The surface our nanobody covers is mostly helical and largely hydrophobic, with a few polar and positively charged side chains and the very start of the chain alongside. It belongs to a LysR family transcriptional regulator from Pseudomonas.

Here is the target: MLVFVVVYHERGVSKAAKKLGLGQPAVSNTLAKLRVRFSDPLFLRPGFRPTPKASQIAVVMPMLVQVQMAFGAIEKL

And here is our starting nanobody: QVQLQESGGGLVQTGGSLRLSCKASGRLSDIDQVAWSRQAPGKQREFVASIIVVIGVTYYSGSVKGRFTVSRDNAKETVYLQMNDLKPEDSAVYYCAAAKYLDDYDPESYEIYWGRGTQVTVSS

Here is the predicted structure of the unmutated complex.
Amino acid sequence: MLVFVVVYHERGVSKAAKKLGLGQPAVSNTLAKLRVRFSDPLFLRPGFRPTPKASQIAVVMPMLVQVQMAFGAIEKL
Amino acid sequence: QVQLQESGGGLVQTGGSLRLSCKASGRLSDIDQVAWSRQAPGKQREFVASIIVVIGVTYYSGSVKGRFTVSRDNAKETVYLQMNDLKPEDSAVYYCAAAKYLDDYDPESYEIYWGRGTQVTVSS
């Protein structure tokens, strides 16, 4: 989850790996598994442009946690 | 694990400013996202703002965008909410929460740590 969000915002594997304190192979392997999971290239060459699916994931994934950070504290259900 | 303590709440006049603090008992670098939420009497808790700690990317609700700013101070293990141009409708208990993602492939795999809240009251 975090790896994807950082890659999306940094627009590159090398830049994301530096921010995360990871090796580039670790970041590349994570993206490869996510491409299979979402059945989508996620980022296109040239330019490392996000696909529409990648842009949706980048919005939805942080939002799921934000909702739980708000909703879970209510605990009325 | 991580414990959170909010502070900086209080009484302020319309148009005023306050800065809330969310201090973590552990290392902030071990937390992936910090979020602020608020709850006014008789209303549901709502999302206010958040930050992805490692890259500093921020998110804001529409009602606070342009007026509130989230930031972090790694040396003090603290996330801040700077609130400018405050309005009576901003009056609420403000809560911080921290999240740690546990899996790179499963968005539902995370841990959340909750603060106890701090009161903000904006008078007319």

Every structure and binding outcome we'll discuss is a computed estimate, and none has been measured. Numbering runs sequentially along each chain, without an antibody scheme. At each step we edit the best design so far, the incumbent. Edited residues are always the binder's, and the residues they touch are the target's.

We begin with Gln33Leu/Ile112Leu. Gln33 in CDR1 rests on Met69, and Ile112 in CDR3 on Gln68 and Met69. Here the pair keeps predicted binding steady. Leu33 adds Val65 and Leu112 keeps the same partners, with no evident benefit, so the starting design stays.

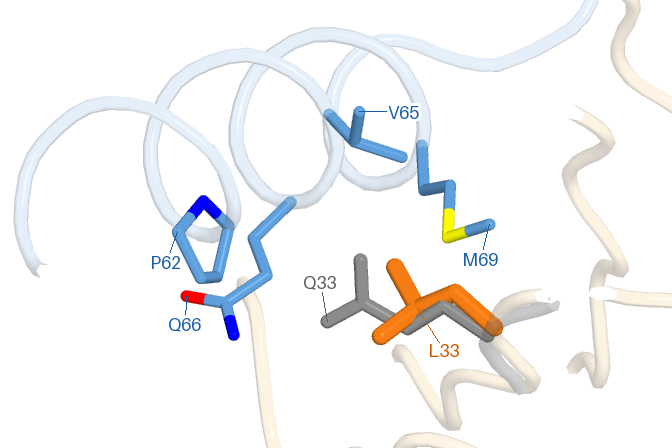
Gln33Leu beside target Pro62, Val65, Gln66 and Met69, with the old side chain gray, the new one orange and the target's residues blue. Dashes in these pictures mark polar contacts in a single prediction; the description keeps to bonds found in a majority of the models.

Next is Asp32Phe/Ala97Gly. Asp32 in CDR1 lies against Leu2, and Ala97 in CDR3 against Met69. For this variant, we'd expect binding to be far stronger than the incumbent's. Phe32 reaches Leu2, Val5, Pro62 and Val65, while Gly97 only grazes Met69. Binder Gln33 also gains a hydrogen bond to the backbone of Pro62. Replacing a charge with an aromatic ring in a greasy patch is the likely reason, though the edits come together. We carry both forward.

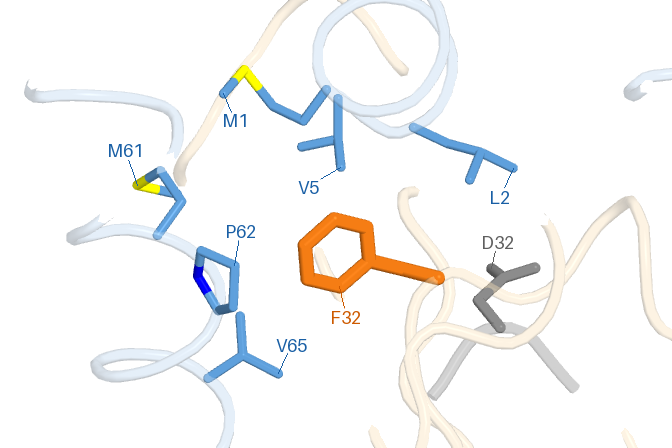
Asp32Phe with target Met1, Leu2, Val5, Met61, Pro62 and Val65.

Now take Phe32Asp/Gly97Ala/Tyr105Phe. Phe32 fills that patch, Gly97 skims Met69, and Tyr105 in CDR3 leans on Lys33 and Leu34. If tested, this variant is predicted to come out far behind the incumbent. Asp32 retains only Leu2 and Ala97 regains Met69, while Phe105 adds Thr30 and a backbone hydrogen bond to Arg37. Undoing the previous step probably suffices to explain the drop, so we learn little about Phe105.

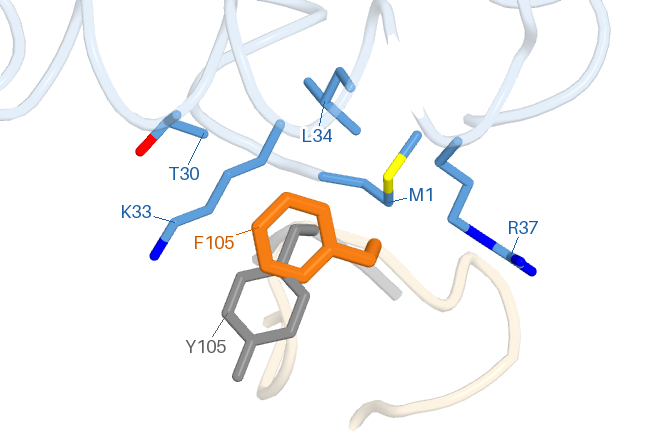
Tyr105Phe with target Met1, Thr30, Lys33, Leu34 and Arg37.

Consider Ile55Phe/Asp104Pro/Asp106Arg. Ile55 in CDR2 touches Val6 and His9. In CDR3, Asp104 hydrogen-bonds to the backbone of Met1, Leu2 and Val3 and sits against Thr30, while Asp106 forms a salt bridge with Arg37. In the calculations, the trio appears to compromise binding severely. No reliable pose emerges. Plausibly, proline cannot reproduce those hydrogen bonds and arginine repels Arg37. We keep the incumbent.

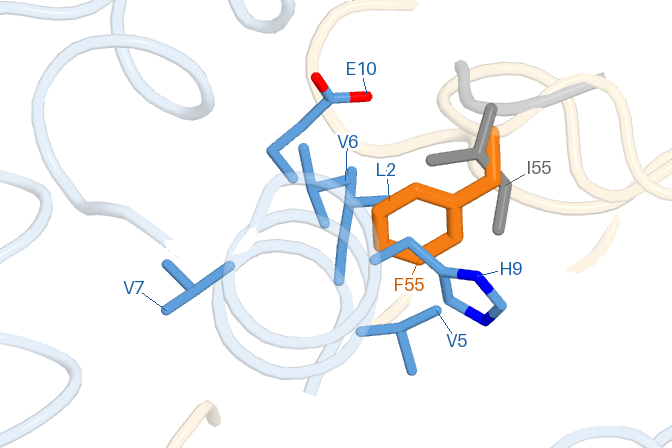
Ile55Phe, laid onto the earlier design's pose, with target Val5, Val6, His9 and Glu10.

Then comes Ser29Asp/Gly97Phe/Asp104Ile. Ser29 in CDR1 brushes Leu2, Lys19 and Leu20, Gly97 is beside Met69, and Asp104 holds the start of the target chain. Here the edits lower predicted binding sharply. The model cannot place the binder with confidence, so we can only guess: phenylalanine may crowd Met69, and isoleucine's side chain cannot accept hydrogen bonds.

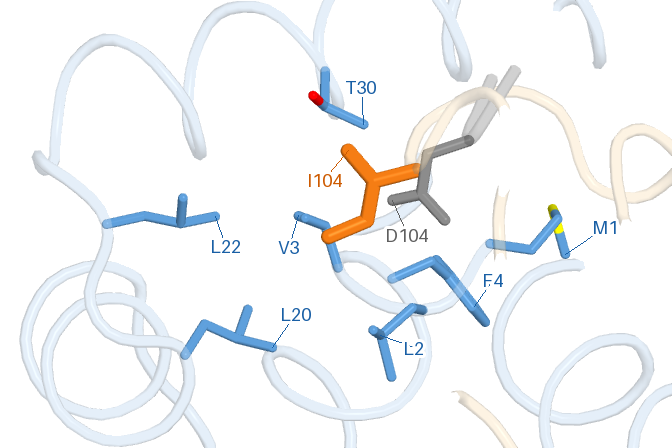
Asp104Ile, laid onto the earlier design's pose, with target Met1, Leu2, Val3 and Thr30.

Our next step is Asp30Ser, at a CDR1 residue that just grazes Leu2. For this variant, we'd expect binding on par with the incumbent's. Serine makes the same faint contact, suggesting the charge matters little here. The incumbent stays.

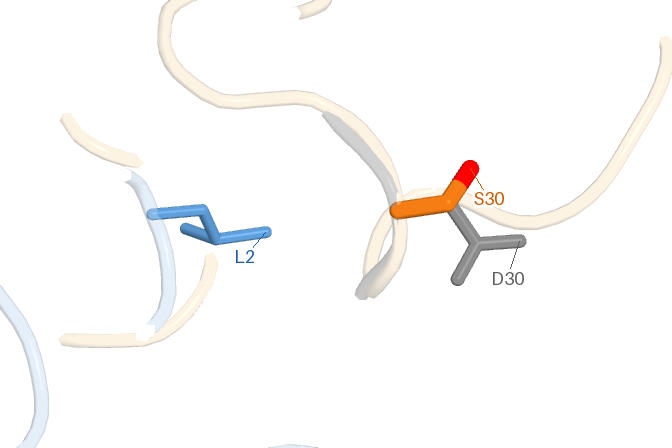
Asp30Ser near target Leu2.

Now we try Phe32Asp/Gln33Glu. Phe32 occupies its hydrophobic patch, and Gln33 hydrogen-bonds to Gln66 and the backbone of Pro62. If tested, the pair should, by prediction, fall behind the incumbent. The pose shifts, Asp32 keeps only Leu2, and Glu33 merely brushes Val65. Two carboxylates probably suit this nonpolar surface poorly, and glutamate cannot donate a hydrogen bond as glutamine does.

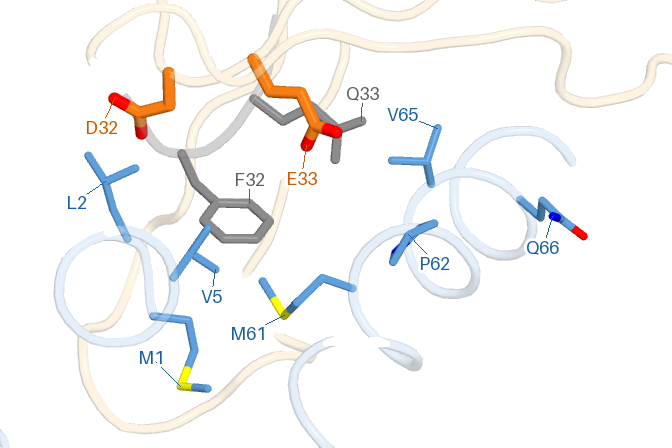
Phe32Asp/Gln33Glu with target Leu2, Val5, Pro62, Val65 and Gln66.

Take Ala99Val/Asp104His, both in CDR3. Ala99 rests on Met69, and Asp104 grips the backbone of Met1 through Val3. As modelled, the pair appears to compromise binding badly. There is no trustworthy pose to inspect. Valine may be too bulky, or histidine a poor substitute for the carboxylate.

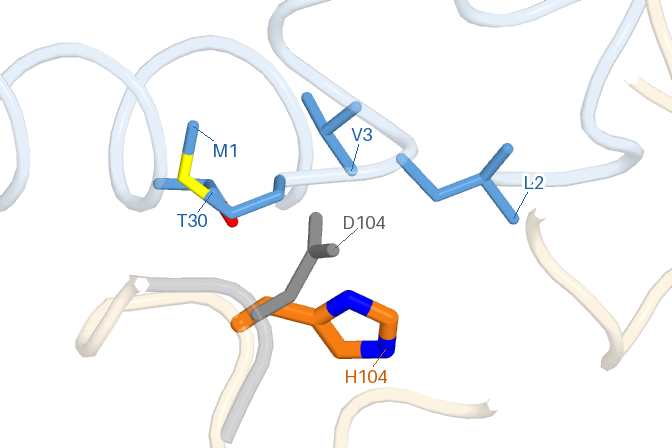
Ala99Val's companion edit, Asp104His, with target Met1, Leu2, Val3 and Thr30.

Next we have Arg27Val/Asp106Leu. Arg27 in CDR1 skims Leu20 and Gly21, and Asp106 pairs with Arg37. Here the edits lower predicted binding a great deal. Val27 has no lasting contact, and Leu106 lies against Arg37 with no charge to offer. Binder Phe32 also loses Leu2. The missing salt bridge is the likelier cause, though it isn't isolated.

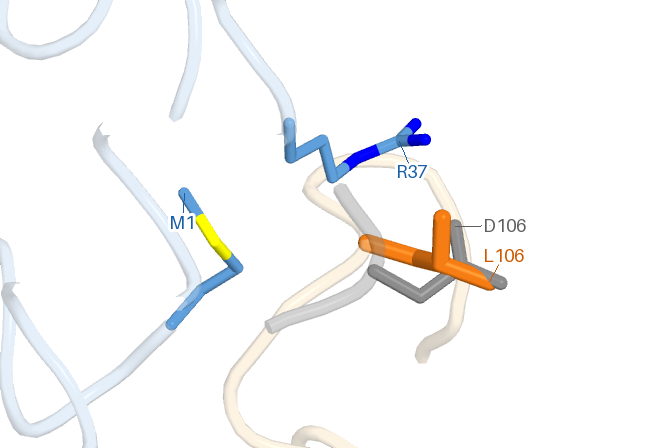
Asp106Leu with target Met1 and Arg37.

We move to Phe32Tyr/Asp104Leu. Phe32 touches Leu2, Val5, Pro62 and Val65, and Asp104 bonds to the target's opening residues. For this variant, we'd expect binding far weaker than the incumbent's. Tyr32 picks up Met1 but loses Val5 and Pro62, while Leu104 abandons the hydrogen bonds for a contact with Leu22. Either loss could be responsible.

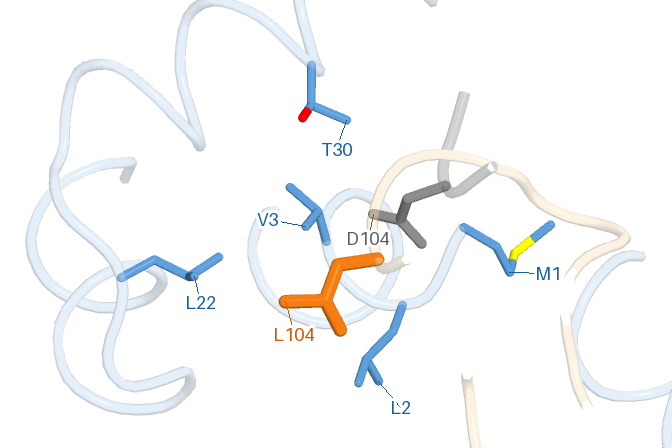
Asp104Leu with target Met1, Leu2, Val3, Leu22 and Thr30.

Now comes Ile52Met, in CDR2, where isoleucine rests on Pro62. If tested, it is predicted to come out ahead of the incumbent. Met52 only brushes Val5, His9 and Gln66. Elsewhere, binder Gln33 trades its hydrogen bonds for contact with Met69, and binder Phe47 moves from Gln66 to Ala70. A flexible, unbranched side chain may let the interface settle, but the contacts don't really explain the gain. We carry Met52 forward.

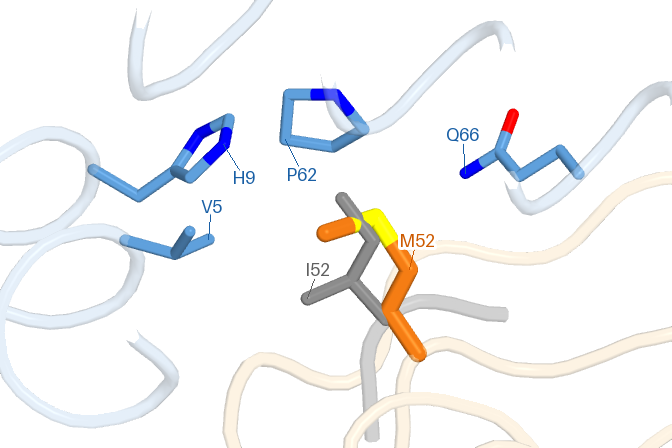
Ile52Met with target Val5, His9, Pro62 and Gln66.

Consider Tyr59Phe/Asp104Ser/Tyr105Glu. Tyr59 in CDR2 touches Gln66. In this incumbent, Asp104 bonds backbone to backbone with Met1 and touches Thr30, while Tyr105 covers Thr30, Lys33 and Leu34 and makes a backbone hydrogen bond to Arg37. Computationally, the trio appears to compromise binding heavily. Phe59 keeps Gln66, but Ser104 makes only glancing contacts and Glu105 retains just Lys33. That points toward the CDR3 edits, and the incumbent stays.

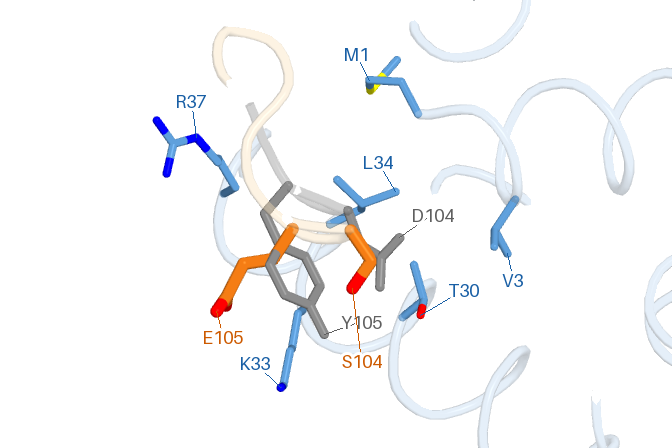
Tyr105Glu and Asp104Ser with target Met1, Thr30, Lys33, Leu34 and Arg37.

Then we try Phe32Pro/Tyr110Trp. Phe32 sits in its usual patch, and Tyr110 in CDR3 lies on Val65 and Gln68, hydrogen-bonding to the latter. Here the pair lowers predicted binding steeply. The pose shifts, Pro32 hardly reaches Leu2, and Trp110 gains Leu64 but loses the hydrogen bond. The larger ring at 110 apparently cannot make up for the emptied patch.

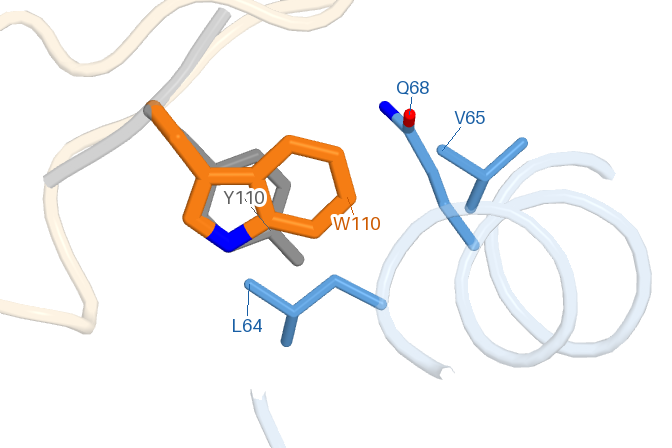
Tyr110Trp with target Leu64, Val65 and Gln68.

Next is Asp30Ser/Gly97Ala/Leu102Val. Asp30 grazes Leu2, Gly97 grazes Met69, and Leu102 in CDR3 has no stable partner. For this variant, we'd expect binding stronger than the incumbent's. Ala97 now presses on Met69, while Ser30 and Val102 remain peripheral. Binder Phe32 adds Met1, and binder Gln33 recovers its bond to Pro62. The restored methyl group may help, although we can't separate the edits. It also suggests that the earlier leap owed more to Phe32 than to Gly97. All three edits go forward.

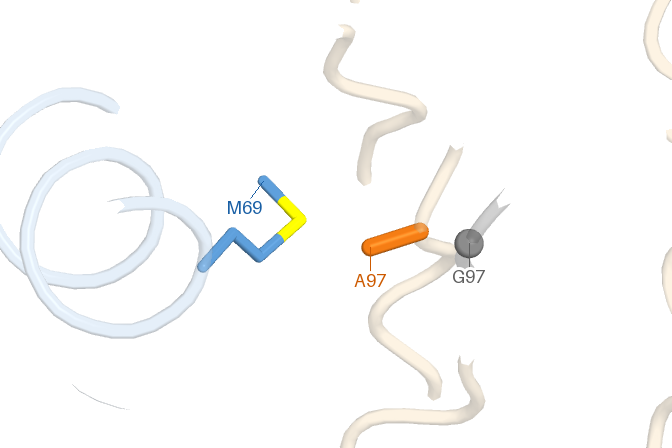
Gly97Ala beside target Met69.

Now take Ser50Ile/Tyr105Arg. Ser50 in CDR2 hydrogen-bonds to Gln66, and Tyr105 rests on Lys33 and Leu34. If tested, the pair is expected to land far behind the incumbent. No dependable pose is found. Isoleucine lacks the hydroxyl, and arginine would bring positive charge near target Lys33 and Arg37, so both are suspects.

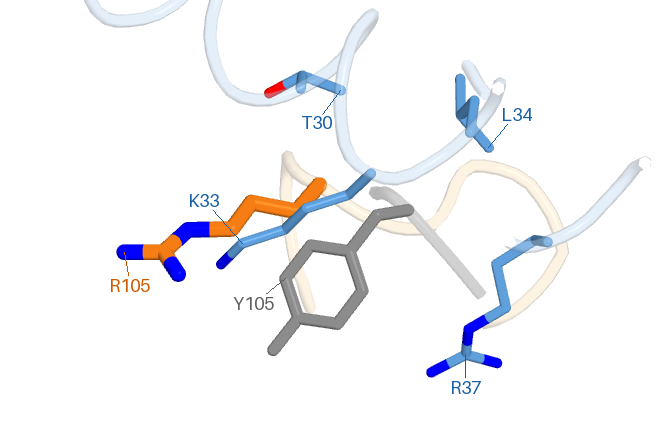
Tyr105Arg, laid onto the earlier design's pose, with target Thr30, Lys33, Leu34 and Arg37.

We turn to Ser29Lys/Tyr101Asp/Asp104Asn. Ser29 brushes Leu2, Lys19 and Leu20, Tyr101 in CDR3 touches Met1, and Asp104 again bonds to Met1 through Val3. In the prediction, these edits appear to compromise binding. Lys29 stays marginal, and Asn104 loses the hydrogen bonds despite its similar shape. Notice that Asp101 now bonds to the backbone of Met1 and Leu2. This site seems to attract a carboxylate, as the first turn of a helix often does, which may explain the milder loss. We keep the incumbent.

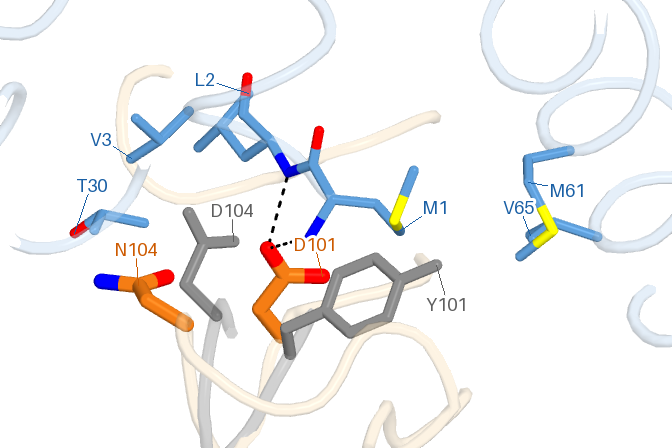
Asp104Asn and Tyr101Asp with target Met1, Leu2, Val3 and Thr30.

Consider Tyr101Phe/Tyr105Asp/Ile112Asp. Tyr101 touches Met1, Tyr105 touches Lys33 and Leu34, and Ile112 touches Gln68 and Met69. Here the edits lower predicted binding drastically. Asp105 forms a salt bridge with Lys33 but leaves Leu34, while Phe101 and Asp112 keep only faint contacts. The new ion pair apparently doesn't repay the lost packing.

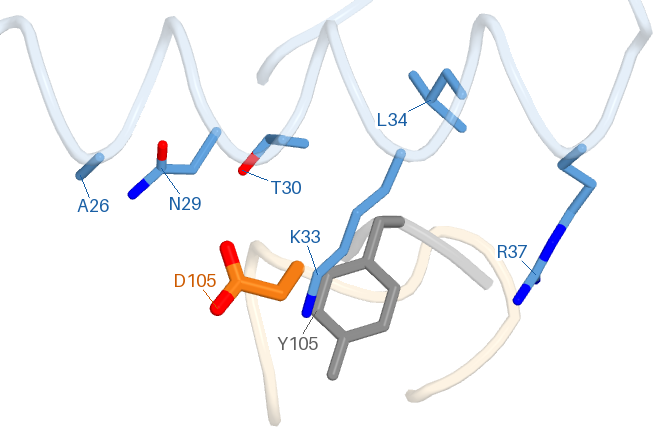
Tyr105Asp with target Thr30, Lys33, Leu34 and Arg37.

Then comes Ile31Tyr/Ile55Met/Asp104His. Ile31 in CDR1 skims Leu2, Ile55 rests on Val6 and His9, and Asp104 holds the target's first residues. For this variant, we'd expect binding far weaker than the incumbent's. Tyr31 and Met55 keep their predecessors' partners, but His104 only brushes Leu22 and Thr30. Its lost hydrogen bonds are the most likely cause.

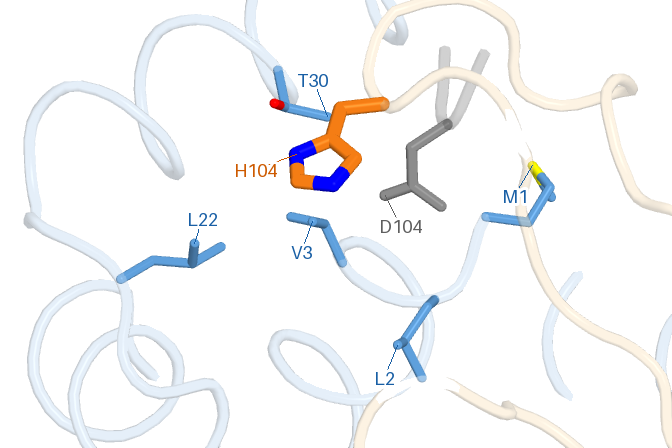
Asp104His with target Met1, Leu2, Val3, Leu22 and Thr30.

So our best design carries Asp30Ser/Asp32Phe/Ile52Met/Leu102Val, with position 97 back at alanine. Its modelled interface is confident, and it is predicted to bind far better than the start.

Here is its sequence: QVQLQESGGGLVQTGGSLRLSCKASGRLSSIFQVAWSRQAPGKQREFVASIMVVIGVTYYSGSVKGRFTVSRDNAKETVYLQMNDLKPEDSAVYYCAAAKYVDDYDPESYEIYWGRGTQVTVSS

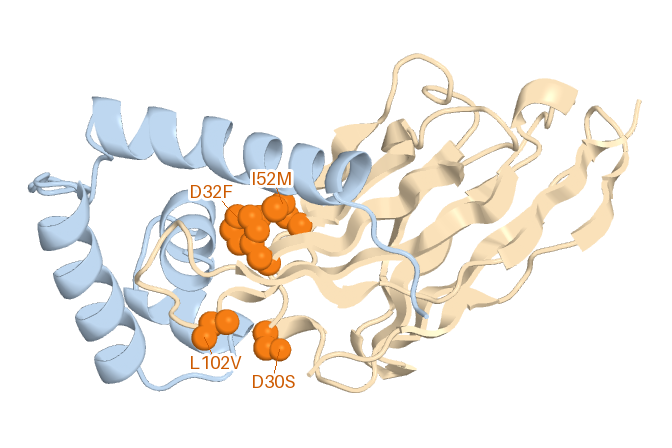
The final complex, with the target pale blue, the binder pale orange and the side chains that differ from the start as orange spheres.

What does this target want? The predictions favor phenylalanine at binder position 32, filling the hydrophobic patch around target Leu2, Val5, Pro62 and Val65, with flexible methionine nearby at 52. They favor aspartate at 104, facing the backbone of target Met1 through Val3. Every variant that replaces it falls behind, though always with other edits present.

Beside that, they favor tyrosine at binder 105 against target Lys33 and Leu34, and aspartate at 106 opposite Arg37. Around target Met69, the preferred design has small alanines at 97 and 99 and a hydrophobic residue at 112. Binder Gln33 and Ser50 supply hydrogen bonds to target Pro62 and Gln66. As far as these mostly combined edits can tell us, we should avoid charges on the hydrophobic patches, extra bulk at 97 and 99, positive residues facing target Lys33 and Arg37, and giving up either Asp104 or Asp106.